The starting design is a nanobody set against an HTH domain-containing protein from Cyanobium usitatum.

Target: MDFRKLCSALRLLETQGGDARIADAQIIALLMERGPQTYEQLCSHLALSNSAVSRTVQRLSAINRKGKPGFGLVAVERDPREGRRYLALLSQRGRVFLDGIEAS

Starting nanobody: QVQLVESGGGLVQPGGSLRLSCAASGFTLSRYSMAWFRQAPGKEREGVSWLSRSGSYTTYVDSVKDRFTISRHNANNTVYLQMNMLKPEDTAIYYCAASRYGGYKDRESYYDYWGQGTQVTVSS

Co-folded model of the target and the binder:
Amino acid sequence: MDFRKLCSALRLLETQGGDARIADAQIIALLMERGPQTYEQLCSHLALSNSAVSRTVQRLSAINRKGKPGFGLVAVERDPREGRRYLALLSQRGRVFLDGIEAS
Amino acid sequence: QVQLVESGGGLVQPGGSLRLSCAASGFTLSRYSMAWFRQAPGKEREGVSWLSRSGSYTTYVDSVKDRFTISRHNANNTVYLQMNMLKPEDTAIYYCAASRYGGYKDRESYYDYWGQGTQVTVSS
């Protein structure tokens, strides 16, 4: 996956009512490469604060913090091994979105 | 047509080694994350090992750490599972699986393609 293609595709979503950022592409690229990640793993790999990761994951989710539609590219599930932890992962819509970029 | 085909299973004595192969046809493995799963008689299928899309990261279930190694050879479009110091508890049908994006050794739903499985039997 070319990071430039990902950024360009996110900018197209931005014109449909979103506000895409570099962190959005960074999190998506990391999830593509490494699969599901805890918030702590996202913070560590990307050198982002907990609040920055939380805001970005919410923006990438189906419903953002304001209760409005987000990008819908990321989902959050409980870690089956440690129920107090959550995993961020690509949603089905996120996989379809990335398939579209790979085909172009 | 996309297919994954496992081979290399068989009967081995405890302490022995086997190398499983998973050959892909109809797609290029270098753009996929790969995993091995196994299912022992009467048990649920469990994740064994996982290899990231680039090949830079791996994980293993605790029971096989330091004994099993997952690897990918892009030139022959094949993923391997090297299994050393085999125990009777490793007896199972082993399946390879591929996911275009993400994937994790414990989540079958993340995998798009599955092989038919190959039997590994470790005689006690």

All the structures and outcomes here are computed, and none has been measured. Numbering runs sequentially along each chain rather than by an antibody scheme, and every swap is in the binder.

The binder's CDR2 sits over target Glu33 and Arg34, while Arg31 of CDR1 pairs with target Glu102. CDR3 covers the rest, laying Tyr101 against the target's helices and forming salt bridges with its Glu77, Arg81, Arg95 and Asp99. This is our first working design.

## Candidate 1: Asp106 to Val

Asp106, in CDR3, forms the salt bridge with target Arg81. Swapped into the working design, Val is predicted to impair binding severely. The complex no longer settles into a reliable pose, probably because a small, branched hydrocarbon offers the arginine neither charge nor a hydrogen bond.

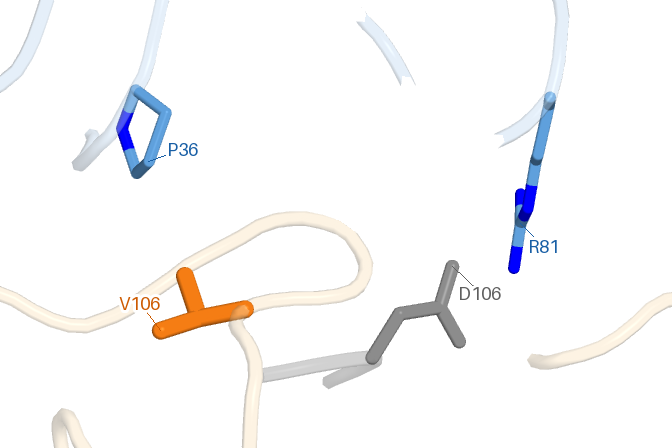
Asp106 to Val near target Pro36 and Arg81, with the old side chain gray, the new one orange and target residues blue. In every panel, a dashed line is a polar contact in that particular model; the text goes by what most predictions agree on, which may be fewer bonds.

## Candidate 2: Tyr110 to Leu

Tyr110 lies against target Pro36 and Leu89 and hydrogen bonds to Glu77 and Arg95. Compared with the working design, the Leu variant shows essentially no change in predicted affinity. Leucine keeps only the Pro36 contact, so the tyrosine's other interactions seem dispensable. Tyr110 stays for now.

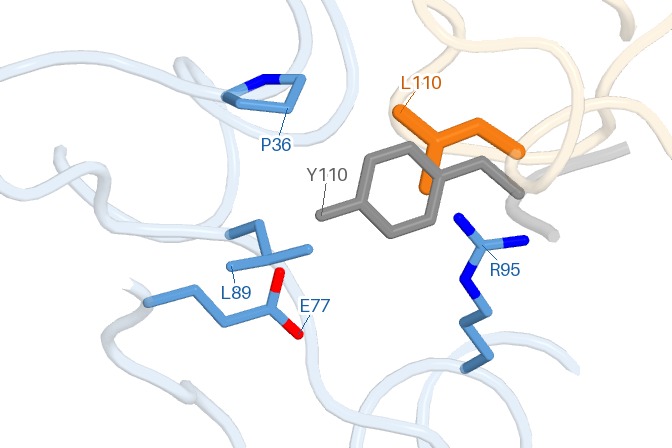
Tyr110 to Leu beside target Pro36, Glu77, Leu89 and Arg95.

## Candidate 3: Tyr57 to Asp, Gly103 to Pro

Tyr57, in CDR2, rests on target Arg34 and hydrogen bonds to it, while Gly103 just grazes target residues 34 to 36. Once both swaps are made, the binder is expected to grip more tightly. Asp57 forms a salt bridge with Arg34, and Pro103 leans on the same arginine as binder Trp50 lets go. Charge pairing could help, as could proline stiffening CDR3, but this candidate cannot separate them. Both enter the working design.

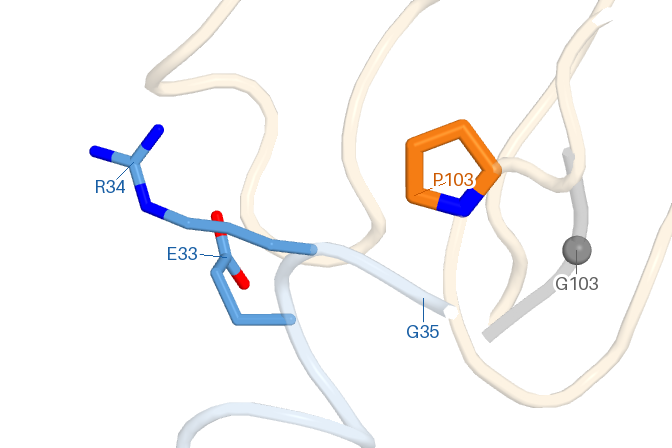
Gly103 to Pro beside target Glu33, Arg34 and Gly35.

## Candidate 4: Asp106 to Tyr, Ser109 to Asp

Asp106 pairs with target Arg81, and Ser109 has no lasting target contact. With both swaps in place, the target is predicted to be engaged better. Tyr106 lies along target Pro80 and Arg81 and hydrogen bonds to the arginine, so a large polar ring may offer what valine could not. Asp109 still has no steady partner. Elsewhere, binder Arg53 gains a hold on target Glu33, and Tyr110 loses its bond to target Glu77. We carry both swaps forward without knowing which helps.

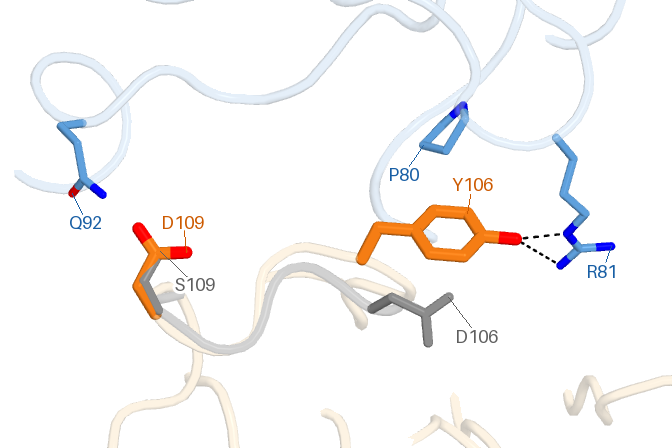
Asp106 to Tyr and Ser109 to Asp, with target Pro80, Arg81 and Gln92.

## Candidate 5: Tyr104 to Phe, Asp112 to His

Tyr104 touches target Pro36 and Leu89, and Asp112 pairs with target Arg95. With these swaps, the modelled complex weakens sharply. Phe104 keeps Pro36 but trades Leu89 for Leu87, and His112 bonds to target Asp99 instead of Arg95. Binder Arg107 now lies near Arg95, Arg31 loses its salt bridge, and Tyr101 loses part of its hold. Removing an acid from between positive charges may be the trouble, though the missing hydroxyl could matter too. Neither swap is kept.

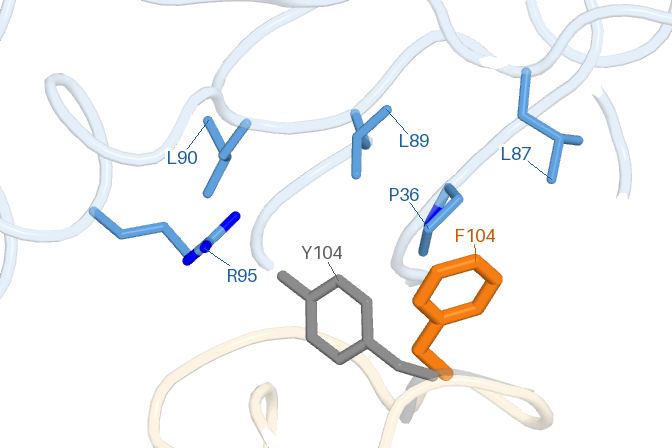
Tyr104 to Phe among target Pro36, Leu87, Leu89, Leu90 and Arg95.

## Candidate 6: Tyr106 to Asp, Tyr110 to Leu

Tyr106 covers target Pro80 and Arg81, while Tyr110 now lies against target Leu89, Gln92 and Arg95. Introduced together, the swaps produce a predicted gain in binding. Asp106 restores the Arg81 salt bridge and still touches Pro80, despite the nearby negative charge of target Asp79. Leu110 makes only glancing contact, and binder Gly102 adds a backbone hydrogen bond to target Gly35. Since Leu110 alone was neutral earlier, the salt bridge is a plausible contributor, although the background has changed. Both are adopted.

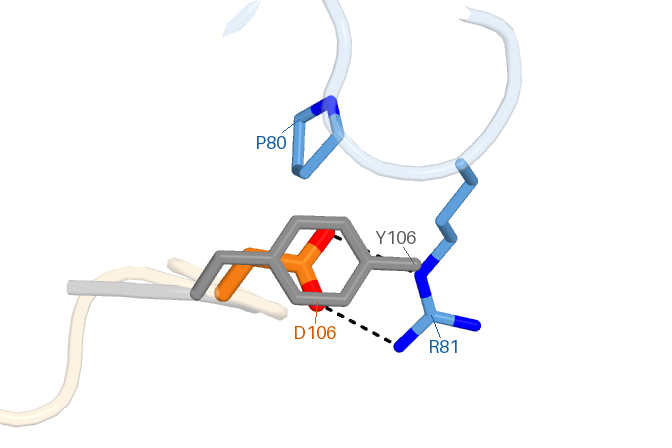
Tyr106 to Asp beside target Pro80 and Arg81.

## Candidate 7: Arg31 to Thr, Pro103 to Gly

Arg31 pairs with target Glu102, and Pro103 rests on target Arg34. Swapped into the working design, the pair is predicted to impair binding badly. Thr31 finds no steady partner, Gly103 only brushes the target, and binder Gly102 loses its bond to target Gly35. A lost salt bridge and a floppier loop could each be responsible. Arg31 and Pro103 remain.

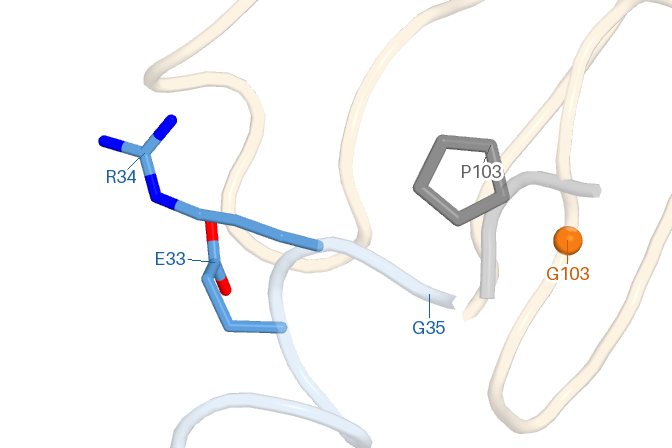
Pro103 to Gly beside target Glu33, Arg34 and Gly35.

## Candidate 8: Ser54 to Asn, Tyr104 to Met

Ser54 hydrogen bonds to target Glu33 through both side chain and backbone, and Tyr104 sits on target Pro36. The binder carrying both swaps shows a large loss of predicted affinity. No dependable pose emerges. Asparagine may fit poorly around the glutamate, or methionine may be a poor substitute for a ring against proline. We drop both.

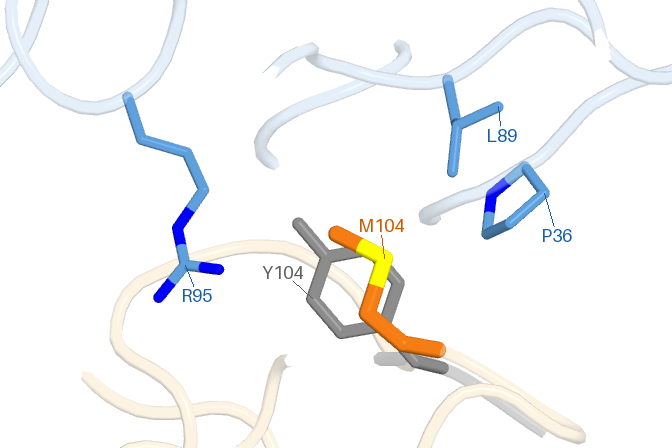
Tyr104 to Met near target Pro36, Leu89 and Arg95.

## Candidate 9: Asp57 to Gly

Asp57 forms a salt bridge with target Arg34. Once it is glycine, the binder is expected to grip about as tightly as before. Gly57 hardly reaches the arginine, and a salt bridge from binder Arg100 to target Glu102 also goes. The Asp57 pairing therefore seems to add little, which hints that Pro103 mattered more in candidate 3. The working design keeps Asp57.

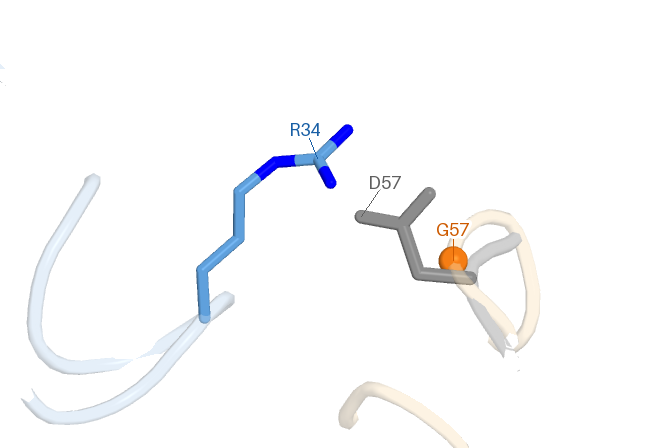
Asp57 to Gly beside target Arg34.

## Candidate 10: Pro103 to Phe, Leu110 to Thr

Pro103 leans on target Arg34, and Leu110 skims target Leu89 and Arg95. With these swaps in place, the target is predicted to be engaged far worse. Phe103 makes little contact despite its size, and Thr110 has no steady partner. As in candidate 7, binder Gly102 loses target Gly35 and Asp106 slips off target Pro80. That repetition suggests proline shapes the loop, although both candidates carry a second swap. The pair is discarded.

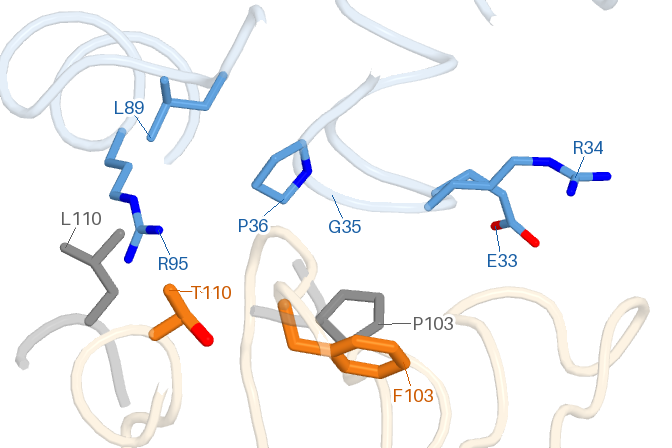
Pro103 to Phe and Leu110 to Thr, with target Arg34, Pro36, Leu89 and Arg95.

## Candidate 11: Ser33 to Ala

The binder's Ser33, in CDR1, has no steady contact with the target. Owing to this swap, the modelled complex strengthens. Alanine has no such contact either, so the interface does not explain the gain; better packing within the nanobody is one possibility. Ala33 joins the working design.

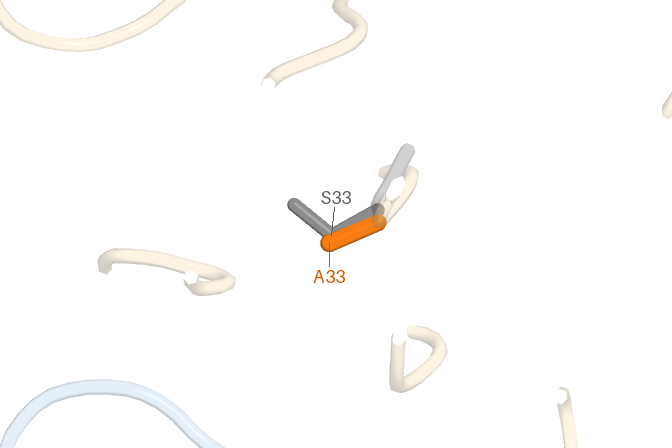
Ser33 to Ala in the binder, with no target residue close enough to draw.

## Candidate 12: Gly102 to Gln

Gly102 makes backbone-to-backbone hydrogen bonds with target Met32, Arg34 and Gly35. Introducing Gln produces a steep loss in predicted binding. The binder cannot be placed with confidence, most likely because so close an approach of two backbones leaves no room for a side chain. Glycine stays.

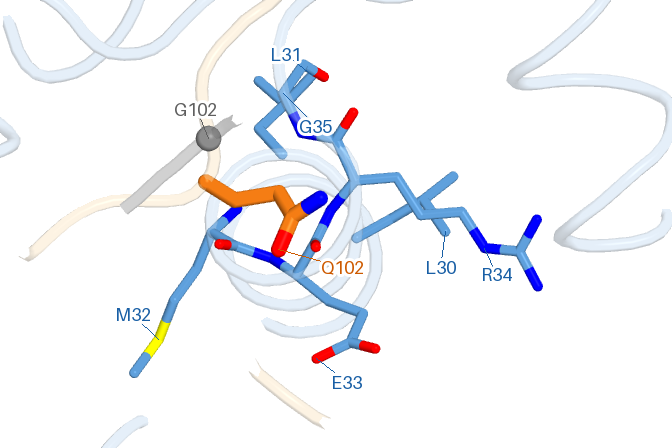
Gly102 to Gln beside target Leu30 through Gly35.

## Candidate 13: Asp109 to Ser

Asp109 has no lasting partner on the target. Swapping serine back in is predicted to impair binding. Ser109 has no partner either, and binder Arg107 even gains contact with target Leu89, so the contacts give no explanation. Asp109 may act through loop shape or longer-range electrostatics, and probably contributed in candidate 4. We retain it.

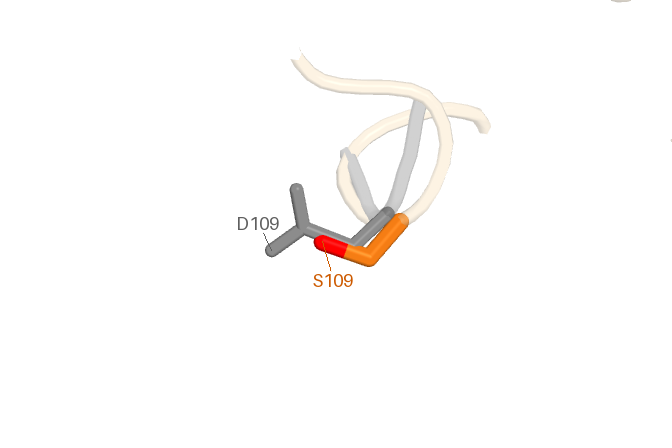
Asp109 to Ser in the binder, with no target residue within drawing range.

## Candidate 14: Gly102 to Arg, Arg107 to His

Gly102 lies against the target backbone, and Arg107 pairs with target Glu77. Compared with the working design, this variant shows a large loss of predicted affinity. Its pose is uncertain. Crowding at 102 could suffice, given the glutamine result, so we learn little about histidine, though it is shorter than arginine and mostly uncharged. Neither is kept.

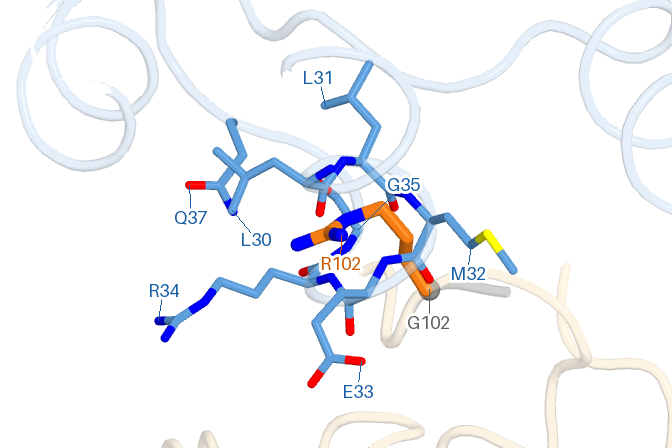
Gly102 to Arg beside target Leu30 through Gly35 and Gln37.

## Candidate 15: Ser52 to Gly, Arg107 to Glu

Ser52 touches and hydrogen bonds to target Glu33, while Arg107 pairs with target Glu77. Once both swaps are made, the binder is expected to grip far more loosely. Again there is no trustworthy pose. Glu107 would face another acid, and Gly52 has no hydroxyl to offer, so both may contribute. The working design stands.

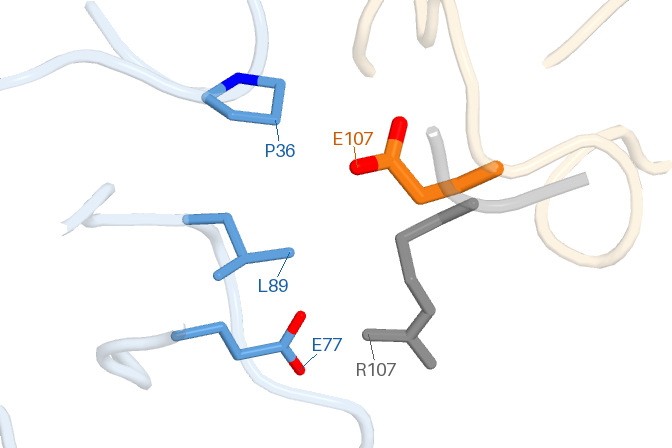
Arg107 to Glu near target Pro36, Glu77 and Leu89.

## Candidate 16: Tyr101 to Lys, Lys105 to Pro

Tyr101 nestles among target Met32, Leu90, Arg95 and Leu98 and hydrogen bonds to Leu98 and Asp99. Lys105 lies along target Arg81. With these swaps in place, predicted engagement is far worse. The binder shifts to a different pose, with Lys101 brushing target Asp99, Gly100 and Ala103, and Pro105 against target Phe97. Lysine probably cannot replace the ring in that largely hydrophobic site, and proline may also distort the loop. Both are set aside.

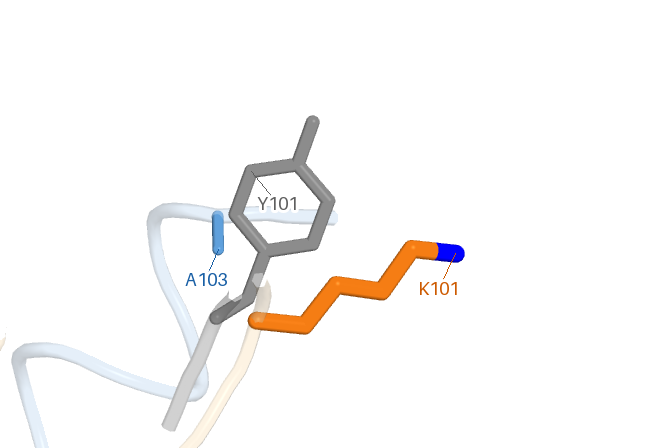
Tyr101 to Lys near target Ala103.

## Candidate 17: Ser52 to Gly, Arg53 to Lys

Ser52 and Arg53 both hold target Glu33, and Arg53 also touches target Met32. With this pair of swaps, the modelled complex weakens. Gly52 loses contact, and binder Ser54 and Ser56 release Glu33 too. Lys53 bonds to the Met32 backbone but sits near the like charge of target Lys5. The serines appear to work as a unit, though either swap could have disturbed them. Neither is adopted. The milder loss here suggests that Glu107 did much of the damage in candidate 15.

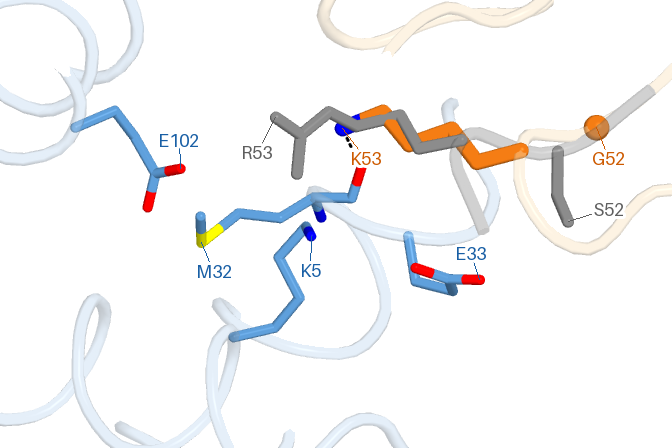
Ser52 to Gly and Arg53 to Lys, with target Lys5, Met32, Glu33 and Glu102.

## The resulting design

The best design overall is candidate 11: QVQLVESGGGLVQPGGSLRLSCAASGFTLSRYAMAWFRQAPGKEREGVSWLSRSGSDTTYVDSVKDRFTISRHNANNTVYLQMNMLKPEDTAIYYCAASRYGPYKDREDLYDYWGQGTQVTVSS

It differs from the start by Ser33 to Ala, Tyr57 to Asp, Gly103 to Pro, Ser109 to Asp and Tyr110 to Leu. It is predicted to bind far better, with a confidently modelled interface.

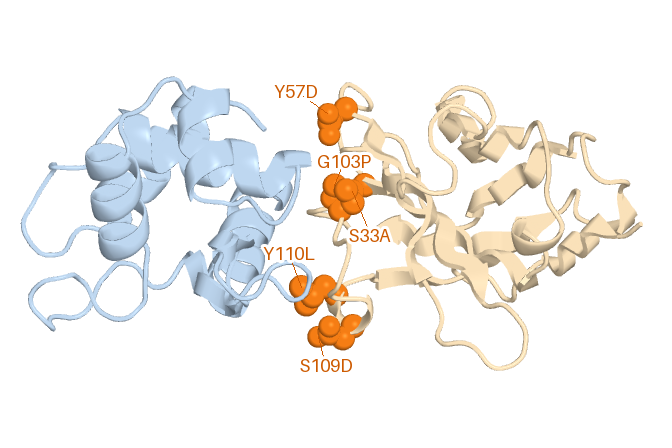
The whole final complex, with the target pale blue, the binder pale orange and side chains that differ from the start as orange spheres.

## What the target wants

The predictions favor a CDR3 that hugs target residues 32 to 36: tyrosine at 101 for the hydrophobic site, glycine at 102 for backbone pairing, proline at 103, probably for loop shape, and tyrosine at 104 over target Pro36. Gly102 is the best supported, since the others were only changed in pairs.

Around this core they favor small hydroxyl side chains at binder 52, 54 and 56 for target Glu33, and complementary charges: binder Arg31 for Glu102, Arg107 for Glu77 and Asp106 for Arg81, where tyrosine also appears workable. Binder Ala33 and Asp109 help without steady target contact, while 57 and 110 tolerate some variation.

They argue against a bulky side chain at 102, valine at 106 and, less certainly, an acid at 107, lysine at 101, loss of the acid at 112, or disturbance of the CDR2 serines.